Target, ribosomal silencing factor RsfS from Desulfomicrobiaceae: MENKMQEIVAWLDGKKGQDIVAMDVSGHTSLCDVVILVTALSARHAQAMAEDLGLYFRQHGWPVLGVEGMALGEWVLLDGGDVVVHVFVDEVRQRYNLEGMYAQAPRLWPRP
Starting design, an antibody Fv with VH and VL chains: VH: EVQLVESGGGLVQPGGSLRLSCAASGFEYPIPHMHWVRQAPGKGLEWVAYIRTLGSRTSYADSVKGRFTISADTSKNTAYLQMNSLRAEDTAVYYCARVLGFFIFGKFYWGQGTLVTVSS VL: DIQMTQSPSSLSASVGDRVTITCRASQSIFNVLAWYQQKPGKAPKLLIYSASYLQSGVPSRFSGSRSGTDFTLTISSLQPEDFATYYCQQTLSPHFTFGQGTKVEIK

Computed backbone of the complex, before any changes:
């Protein structure tokens, strides 16, 4: 899990993703183990990053169980099963405050 | 084009057992997140059980914990609900549902339901 | 478990009326709430997700809002097809509890 999370974070950074955060939510929900948040520069950038992320997952043999929010691109979710990646434009990320929702979850990235 | 089809409902006596199936088709990937939700006649919706097939995580409502078991066979795109020690209050239409986003999207796609009647 | 207290349990209204339905969560669920419409003999249909986002294909007369742990579904001008039962659901944790439902009947 640690290596998988670190690879995804490095990949998102390489795609110019901003303010990348990873949280260990396994103690707070059964829906996934790790949530990764990233801010895109625009809705178009979010769509492009999410499309490429799906391909990146498949290239690693990681499952892609679903993609949501692609049509508008303001908030795109890639469900990888054990890892879920959220790609937002900044105003939508701040409105929903997923960091606050999981404030008690251990922060995996950036390292504390 | 996505479809969820429940089966296995019927009449059963108190203390009996029944196994429900939920066959999924038209989805791009095997059943990743499956729920069972029930509705007693004339009553509201009650969530029953959840499975995340990756990592085999499960969760149950307190009313069924210890009596019901959710499982999945991803090779058959099918989820199951094994119901044991059935009680009259378990009488309901049982829906399976697939989540297309989770915890923040909460988008359920529902099957048609299958009726379970627990009666002497 | 997170309890969802929905009110009213039923209401009667005329076509064109503004209708409001509320749900209160027993603890903070942030914006993680869905609204459903259910007609007799049918499975529930998603209307609103994440408290205020309209599902694709749902008429714009439906809207959702949040104030703390209180959530509201509003139908701005009730139409004949809107006579149904409505449910809220918290979608934050695996127990995914529902409100008790609100039956909207024609007057």
């Amino acid at each position: 899990m640690e290596n998988k999370m670190q690879e995804i974070v490095a990949w998102l950074d390489g795609k110019k993703g901003q303010d990348i955060v990873a949280m260990d939510v396994s103690g707070h929900t059964s829906l996934c183990d790790v949530v990764i948040l990233v801010t895109a520069l625009s809705a178009r950038h979010a769509q492009a990053m999410a499309e490429d992320l799906g391909l990146y997952f498949r290239q690693h043999g990681w499952p892609v169980l679903g993609v949501e929010g692609m049509a508008l691109g303001e908030w795109v979710l890639l469900d990888g099963g054990d890892v879920v990646v959220h790609v937002f434009v900044d105003e939508v990320r701040q409105r929903y405050n997923l960091e606050g929702m999981y404030a008690q979850a251990p922060r995996l990235w950036p390292r504390p | 084009e996505v479809q969820l089809v429940e089966s296995g409902g019927g009449l059963v006596q108190p203390g009996g057992s029944l196994r429900l199936s939920c066959a999924a088709s038209g989805f791009e990937y095997p059943i990743p997140h499956m729920h069972w939700v029930r509705q007693a006649p004339g009553k509201g919706l009650e969530w029953v059980a959840y499975i995340r097939t990756l990592g085999s995580r499960t969760s149950y409502a307190d009313s069924v914990k210890g009596r019901f078991t959710i499982s999945a066979d991803t090779s058959k795109n099918t989820a199951y609900l094994q119901m044991n020690s059935l009680r009259a209050e378990d009488t309901a239409v049982y829906y399976c549902a697939r989540v297309l986003g989770f915890f923040i999207f909460g988008k359920f796609y529902w099957g048609q339901g299958t009726l379970v009647t627990v009666s002497s | 478990d997170i309890q969802m207290t929905q009110s009213p349990s039923s209401l009667s209204a005329s076509v064109g009326d503004r209708v409001t339905i509320t749900c209160r969560a027993s603890q903070s669920i942030f914006n993680v709430l869905a609204w459903y419409q259910q007609k007799p003999g049918k499975a529930p249909k998603l209307l609103i997700y994440s408290a205020s986002y309209l599902q694709s294909g749902v008429p714009s007369r439906f809207s959702g809002s949040r104030s703390g742990t209180d959530f509201t579904l509003t139908i701005s001008s009730l139409q004949p097809e809107d006579f149904a039962t409505y449910y809220c659901q918290q979608t934050l944790s695996p127990h995914f509890t529902f409100g008790q439902g609100t039956k909207v009947e024609i007057k």

RsfS is known for binding the large ribosomal subunit and keeping it from joining the small one. The structures and binding outcomes described here all came from a structure prediction model, and none was measured. Antibody residues are numbered sequentially along each chain, not by an antibody numbering scheme.

The site on the target combined three surfaces. A loop, S26 to D33, offered exposed backbone, small polar residues, the greasy L31 and the acidic D33. Neighboring strands presented L65, W75 and L77 alongside the acids E68 and D79. A helix contributed G100 and M101. In the starting design, VH R52 and R57 paired with D33, VH F102 and F103 lay against L31, and VH F105 covered W75 and L77. VL F30 and L92 met M101.

## Variant 1: VH 29 and VH 105

The first variant carried two VH mutations, Y to F at position 29 and F to P at position 105. By the model, it was less likely to bind than the starting design, which remained the best design so far. Y29 had hydrogen-bonded to target R58 and packed on V64 and L65, while F105 had covered E68, W75 and L77. The new contacts were not predicted with confidence. Phenylalanine cannot make the tyrosine's hydroxyl hydrogen bond and proline lacks an aromatic ring, so either loss may have contributed.

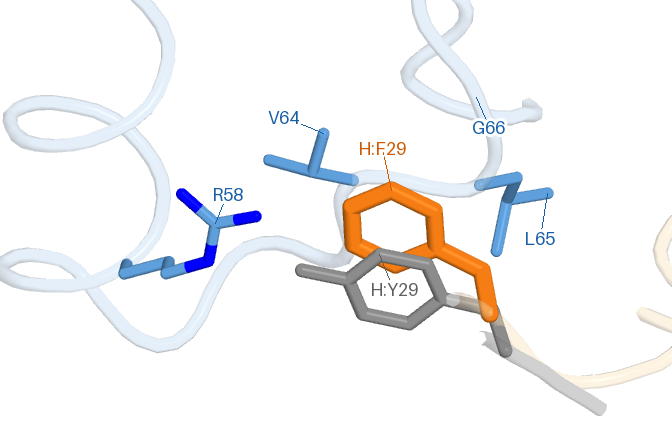
VH Y29F, with the variant laid onto the earlier design's pose, near target R58, V64, L65 and G66; the old side chain is gray, the new one orange and the target's residues blue. These views use one predicted model apiece and draw its polar contacts as dashes; the text goes by what most predictions agree on, which may be fewer bonds.

## Variant 2: VH 102, VH 103 and VL 94

Three mutations came together: F to K at VH position 102, F to L at VH position 103, and P to K at VL position 94. The variant was predicted to boost binding and became the best design so far. F102 had packed on L31, C32 and V84; K102 formed a salt bridge with D79 and hydrogen-bonded to the backbone of L31. L103 moved from L31 to E68, W75 and L77, and VL K94 reached the backbone of S26. The binder also shifted on the target, so the gain cannot be assigned to one mutation, though a positive charge beside D79 is a plausible part of it.

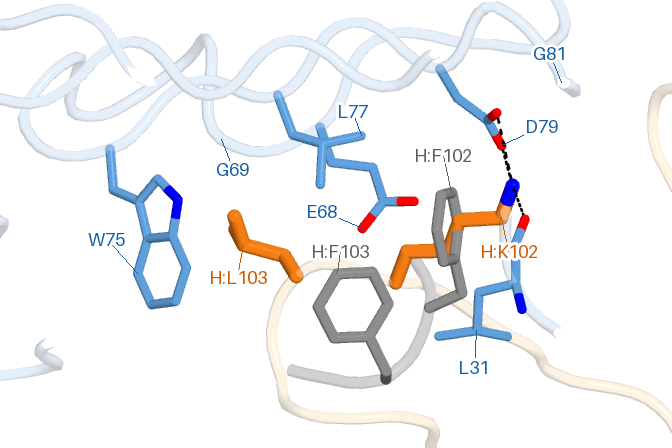
VH F102K and F103L near target L31, E68, G69, W75, L77, D79 and G81.

## Variant 3: VH 54, VL 92 and VL 94

Here the mutations were L to H at VH position 54, L to I at VL position 92 and K to R at VL position 94. Predicted affinity was lower, and the best design so far was unchanged. H54 kept P63 and G81 but lost L65, perhaps because histidine is more polar than leucine. I92 packed on M101, and R94 still hydrogen-bonded to the backbone of S26, though it no longer touched H28. Elsewhere, K102 lost its contacts with L31. The three effects cannot be separated.

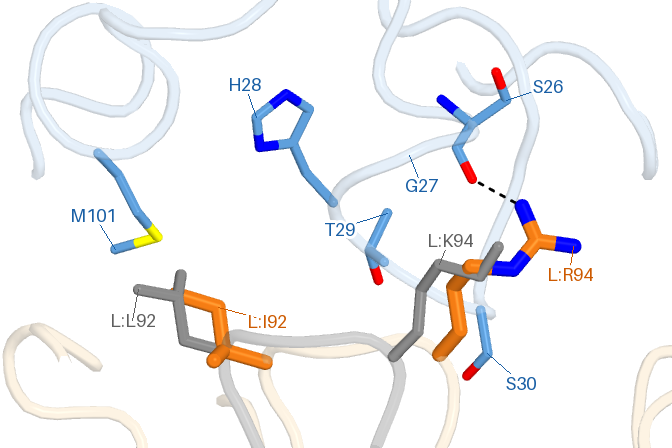
VL K94R and L92I near target S26, G27, H28, T29, S30 and M101.

## Variant 4: VH 54 and VH 101

This variant paired L to I at position 54 with G to S at position 101, both in VH. It was computed to be favorable and replaced the best design so far. I54 retained the leucine's contacts with P63, L65 and G81 and added D82. S101 hydrogen-bonded to E68, which glycine, having no side chain, had barely met. Both changes look helpful, but they were not tested apart.

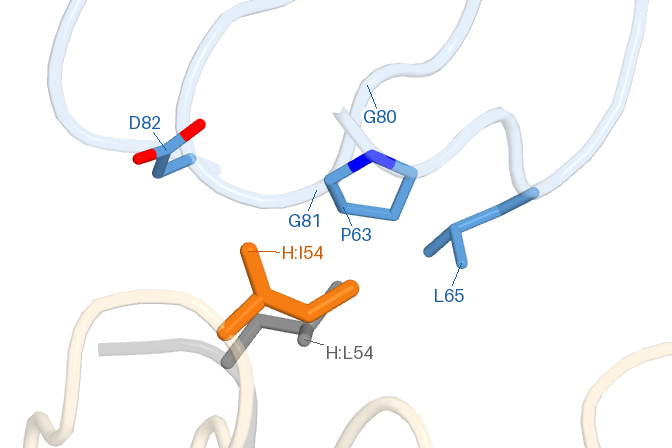
VH L54I near target P63, L65, G80, G81 and D82.

## Variant 5: VH 105

A single mutation, F to L at VH position 105, was expected to reduce affinity, so it was not carried forward. F105 had packed on M101; L105 turned to W75 and Y96 instead, and the binder's pose shifted. K102 also lost its contacts with L31. The likeliest reason is that leucine, smaller and not aromatic, did not replace the ring against M101.

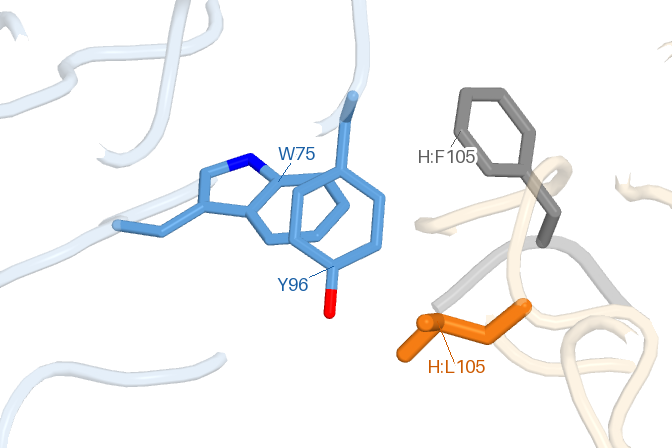
VH F105L near target W75 and Y96, with the old binder laid onto the new pose.

## Variant 6: VH 50, VH 52 and VL 30

The mutations were Y to W at VH position 50, R to W at VH position 52 and F to L at VL position 30. Together they were computed to be strongly unfavorable, leaving the best design so far in place. W52 touched C32, D33, G81 and D82 and even hydrogen-bonded to D33, but it could not supply the arginine's positive charge. W50 lost a hydrogen bond to the backbone of S30, and L30 lost G100. The missing salt bridge with D33 is a reasonable suspect, not a proven one.

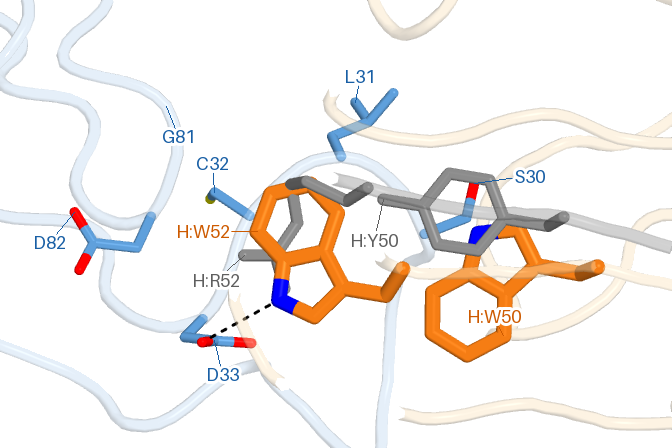
VH R52W and Y50W near target S30, L31, C32, D33, G81 and D82.

## Variant 7: VH 52, VH 101 and VL 96

R to S at VH position 52 was combined with S to G at VH position 101 and F to M at VL position 96. The model put this variant far below the best design so far, which was kept. R52 had held D33 in a salt bridge and S101 had hydrogen-bonded to E68; neither replacement side chain can do the same. F96 had only grazed S30. Because the new contacts were not confidently placed, the split between these losses stayed open.

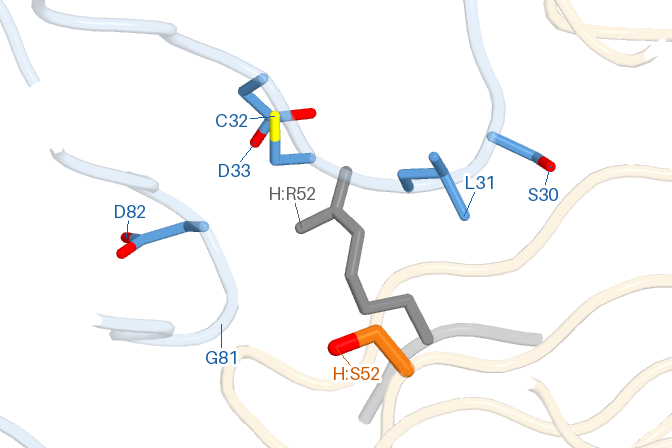
VH R52S near target S30, L31, C32, D33, G81 and D82.

## Variant 8: VL 30 and VL 96

Two VL mutations, F to Y at position 30 and F to L at position 96, left predicted affinity about the same, and the best design so far was retained. Y30 kept the packing on G100 and M101 and added a hydrogen bond to the backbone of G100. L96 had no steady contact with the target, but F96 had offered little there either. The contacts do not show why the extra hydrogen bond brought no net gain.

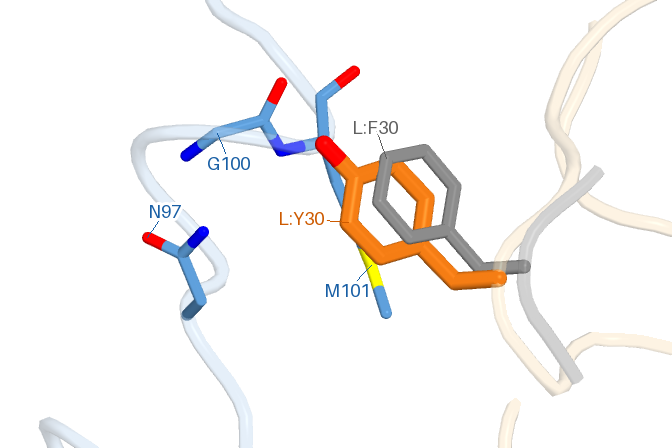
VL F30Y near target N97, G100 and M101.

## Variant 9: VH 102, VL 30 and VL 92

K to M at VH position 102 came with F to N at VL position 30 and L to S at VL position 92. This variant was less likely to bind, by the model, and was dropped. M102 still packed on L31 but lost the salt bridge with D79, as an uncharged side chain must. N30 kept M101 but not G100, and S92 made only slight contact, as L92 had. Loss of the lysine's charge probably mattered, although the VL changes may have added to the harm.

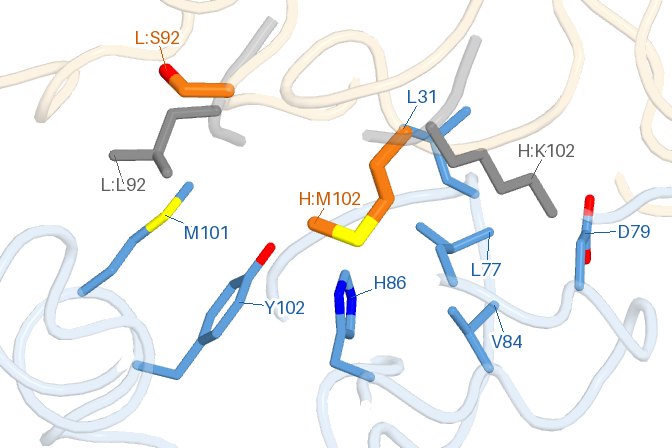
VH K102M and VL L92S near target L31, L77, D79, V84, H86, M101 and Y102.

## Variant 10: VH 50 and VL 30

Y to E at VH position 50 was joined by F to Y at VL position 30. Binding was predicted to improve, and this became the best design so far. E50 hydrogen-bonded to S30, where Y50 had packed and bonded to its backbone. Y30 again packed on G100 and M101 and hydrogen-bonded to the backbone of G100. VH H33 also came to rest on S30 and L31. A polar side chain plausibly suits polar S30, but the two mutations share the credit.

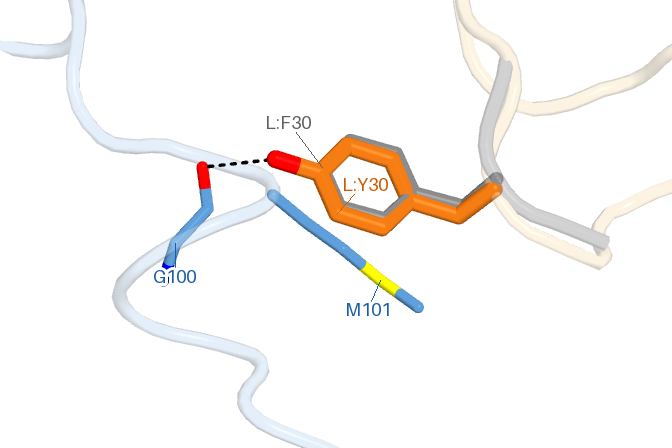
VL F30Y near target G100 and M101.

## Variant 11: VH 52 and VH 54

With R to S at position 52 and I to F at position 54, both in VH, predicted affinity was much lower, and the best design so far stood. S52 barely met S30 and lost the salt bridge with D33. F54 kept P63, G81 and D82 but gave up L65. The lost charge pairing offers the simplest explanation, with the poorer cover of L65 as a possible second cost.

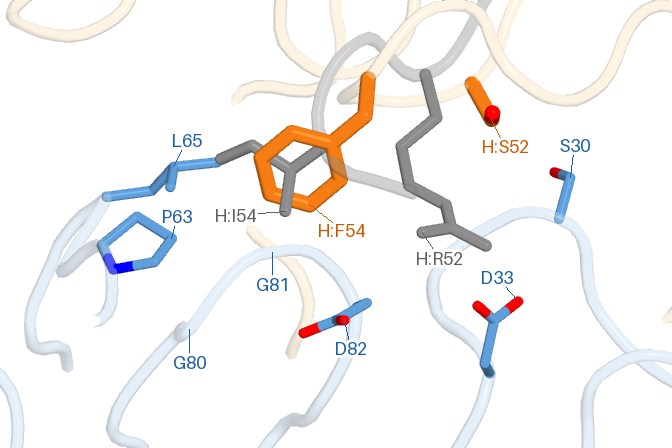
VH I54F and R52S near target S30, D33, P63, L65, G80, G81 and D82.

## Variant 12: VL 30

Y to L at VL position 30, made alone, was predicted to diminish binding, so Y30 stayed. L30 still packed on M101 but lost both the packing on G100 and the hydrogen bond to its backbone. Leucine has neither a ring nor a hydroxyl, which fits the result.

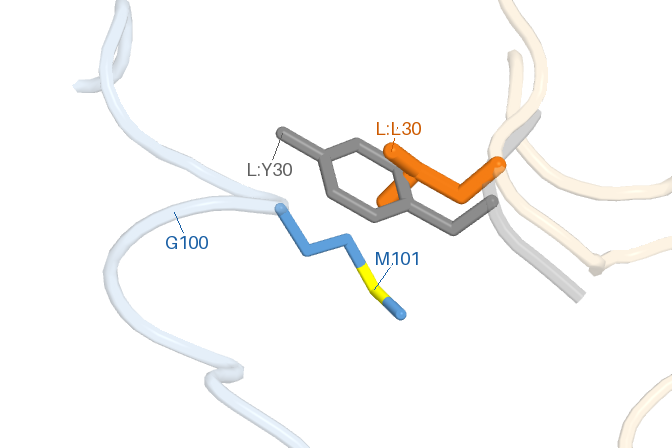
VL Y30L near target G100 and M101.

## Variant 13: VH 52 and VH 102

R to N at position 52 and K to S at position 102, again both in VH, were computed to be highly unfavorable in combination, and the best design so far was kept. N52 hydrogen-bonded to the backbone of S30 and L31 but had no charge to offer D33. S102 touched only L77, losing the salt bridge with D79. The pose shifted as well. Removing two positive charges that faced two acids is the likely cause.

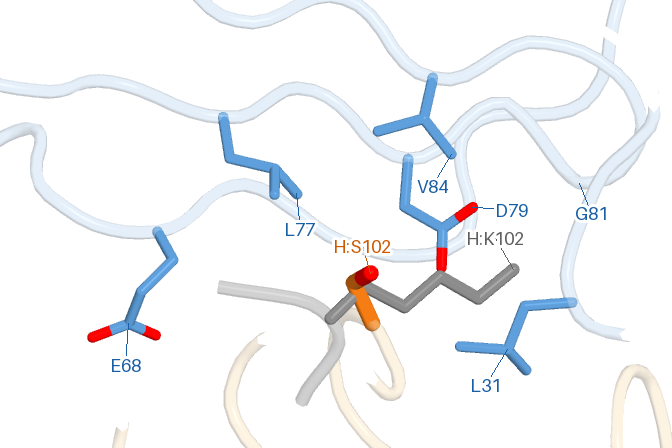
VH K102S near target L31, E68, L77, D79, G81 and V84.

## Variant 14: VL 92

L to Y at VL position 92, a single mutation, was expected to enhance affinity and gave a new best design so far. Both side chains packed on M101, but Y92 also hydrogen-bonded to that residue's backbone. Tyrosine's mix of ring and hydroxyl probably explains the gain.

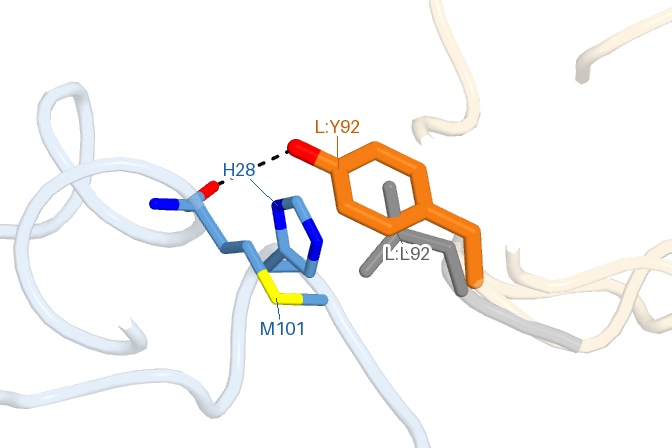
VL L92Y near target H28 and M101.

## Variant 15: VH 105

F to P at VH position 105, this time alone, was computed to be unfavorable, and F105 was retained. P105 made no steady contact with the target, whereas F105 had packed on M101. K102 also lost its hydrogen bond to the backbone of G81. Proline's small, non-aromatic side chain probably could not cover the methionine.

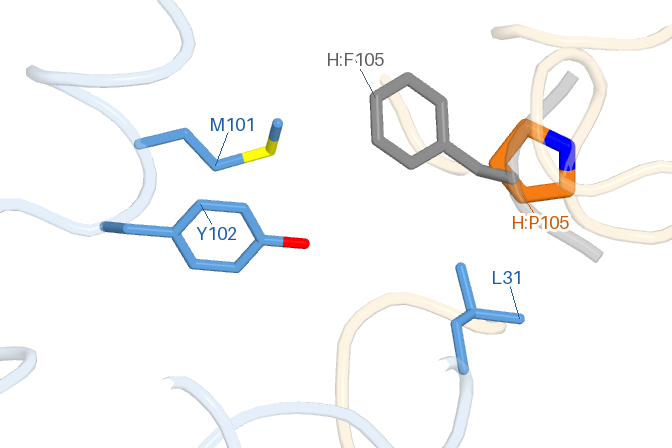
VH F105P near target L31, M101 and Y102.

## Variant 16: VH 31 and VH 33

I to N at position 31 and H to V at position 33, both in VH, made the variant much less likely to bind, by the model, so the best design so far did not change. Neither I31 nor N31 touched the target steadily. V33 kept L31 but lost S30, perhaps because valine is smaller and nonpolar. That modest change does not fully account for so large a drop.

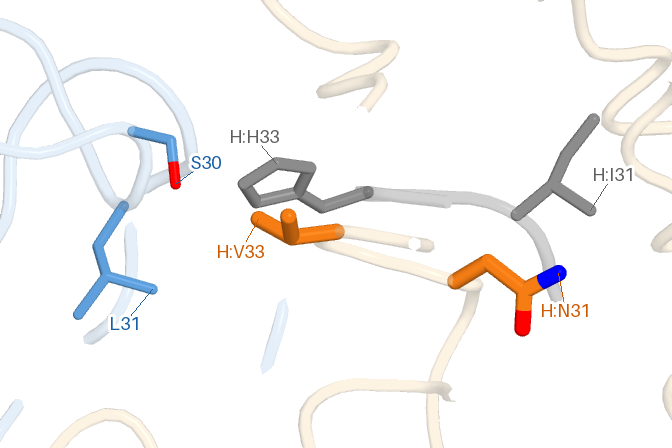
VH H33V and I31N near target S30 and L31.

## The final design

The best design overall was the one reached with VL Y92. It differed from the start by Y50E, L54I, G101S, F102K and F103L in VH, and by F30Y, L92Y and P94K in VL. Its predicted affinity was far higher than that of the starting design.

Final design, VH and VL: VH: EVQLVESGGGLVQPGGSLRLSCAASGFEYPIPHMHWVRQAPGKGLEWVAEIRTIGSRTSYADSVKGRFTISADTSKNTAYLQMNSLRAEDTAVYYCARVLSKLIFGKFYWGQGTLVTVSS VL: DIQMTQSPSSLSASVGDRVTITCRASQSIYNVLAWYQQKPGKAPKLLIYSASYLQSGVPSRFSGSRSGTDFTLTISSLQPEDFATYYCQQTYSKHFTFGQGTKVEIK

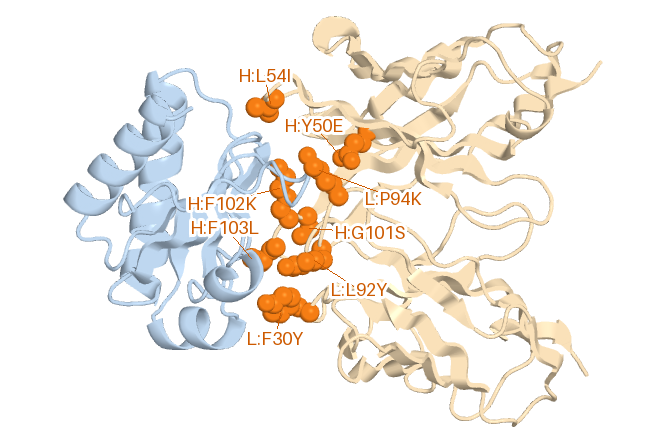
The whole final complex, with the target pale blue, the binder pale orange and the side chains that differ from the start shown as orange spheres.

## What this target wants from a binder

The predictions favor positive charge opposite the target's acids. VH R52 faced D33, and every variant that replaced it, with W, S or N, fell far behind, though always alongside other mutations. VH K102 faced D79, and M and S both did worse there, also in company. VH R57 paired with D33 too, but was never varied.

Around M101 and G100, the predictions favor aromatic side chains, best supported by single mutations. F at VH position 105 outperformed L and P. Y at VL position 30 outperformed L, and Y at VL position 92 outperformed L; both tyrosines added hydrogen bonds to the target's backbone.

Beside P63 and L65, VH position 54 seems to want a compact, greasy side chain: I was carried forward, while H and F lost L65 in poorer variants. Small polar contacts also appear useful, with VH E50 meeting S30, VH S101 meeting E68 and VL K94 meeting the backbone of S26, though none was isolated. The predictions advise against giving up the charges facing D33 and D79, or the aromatic cover on M101.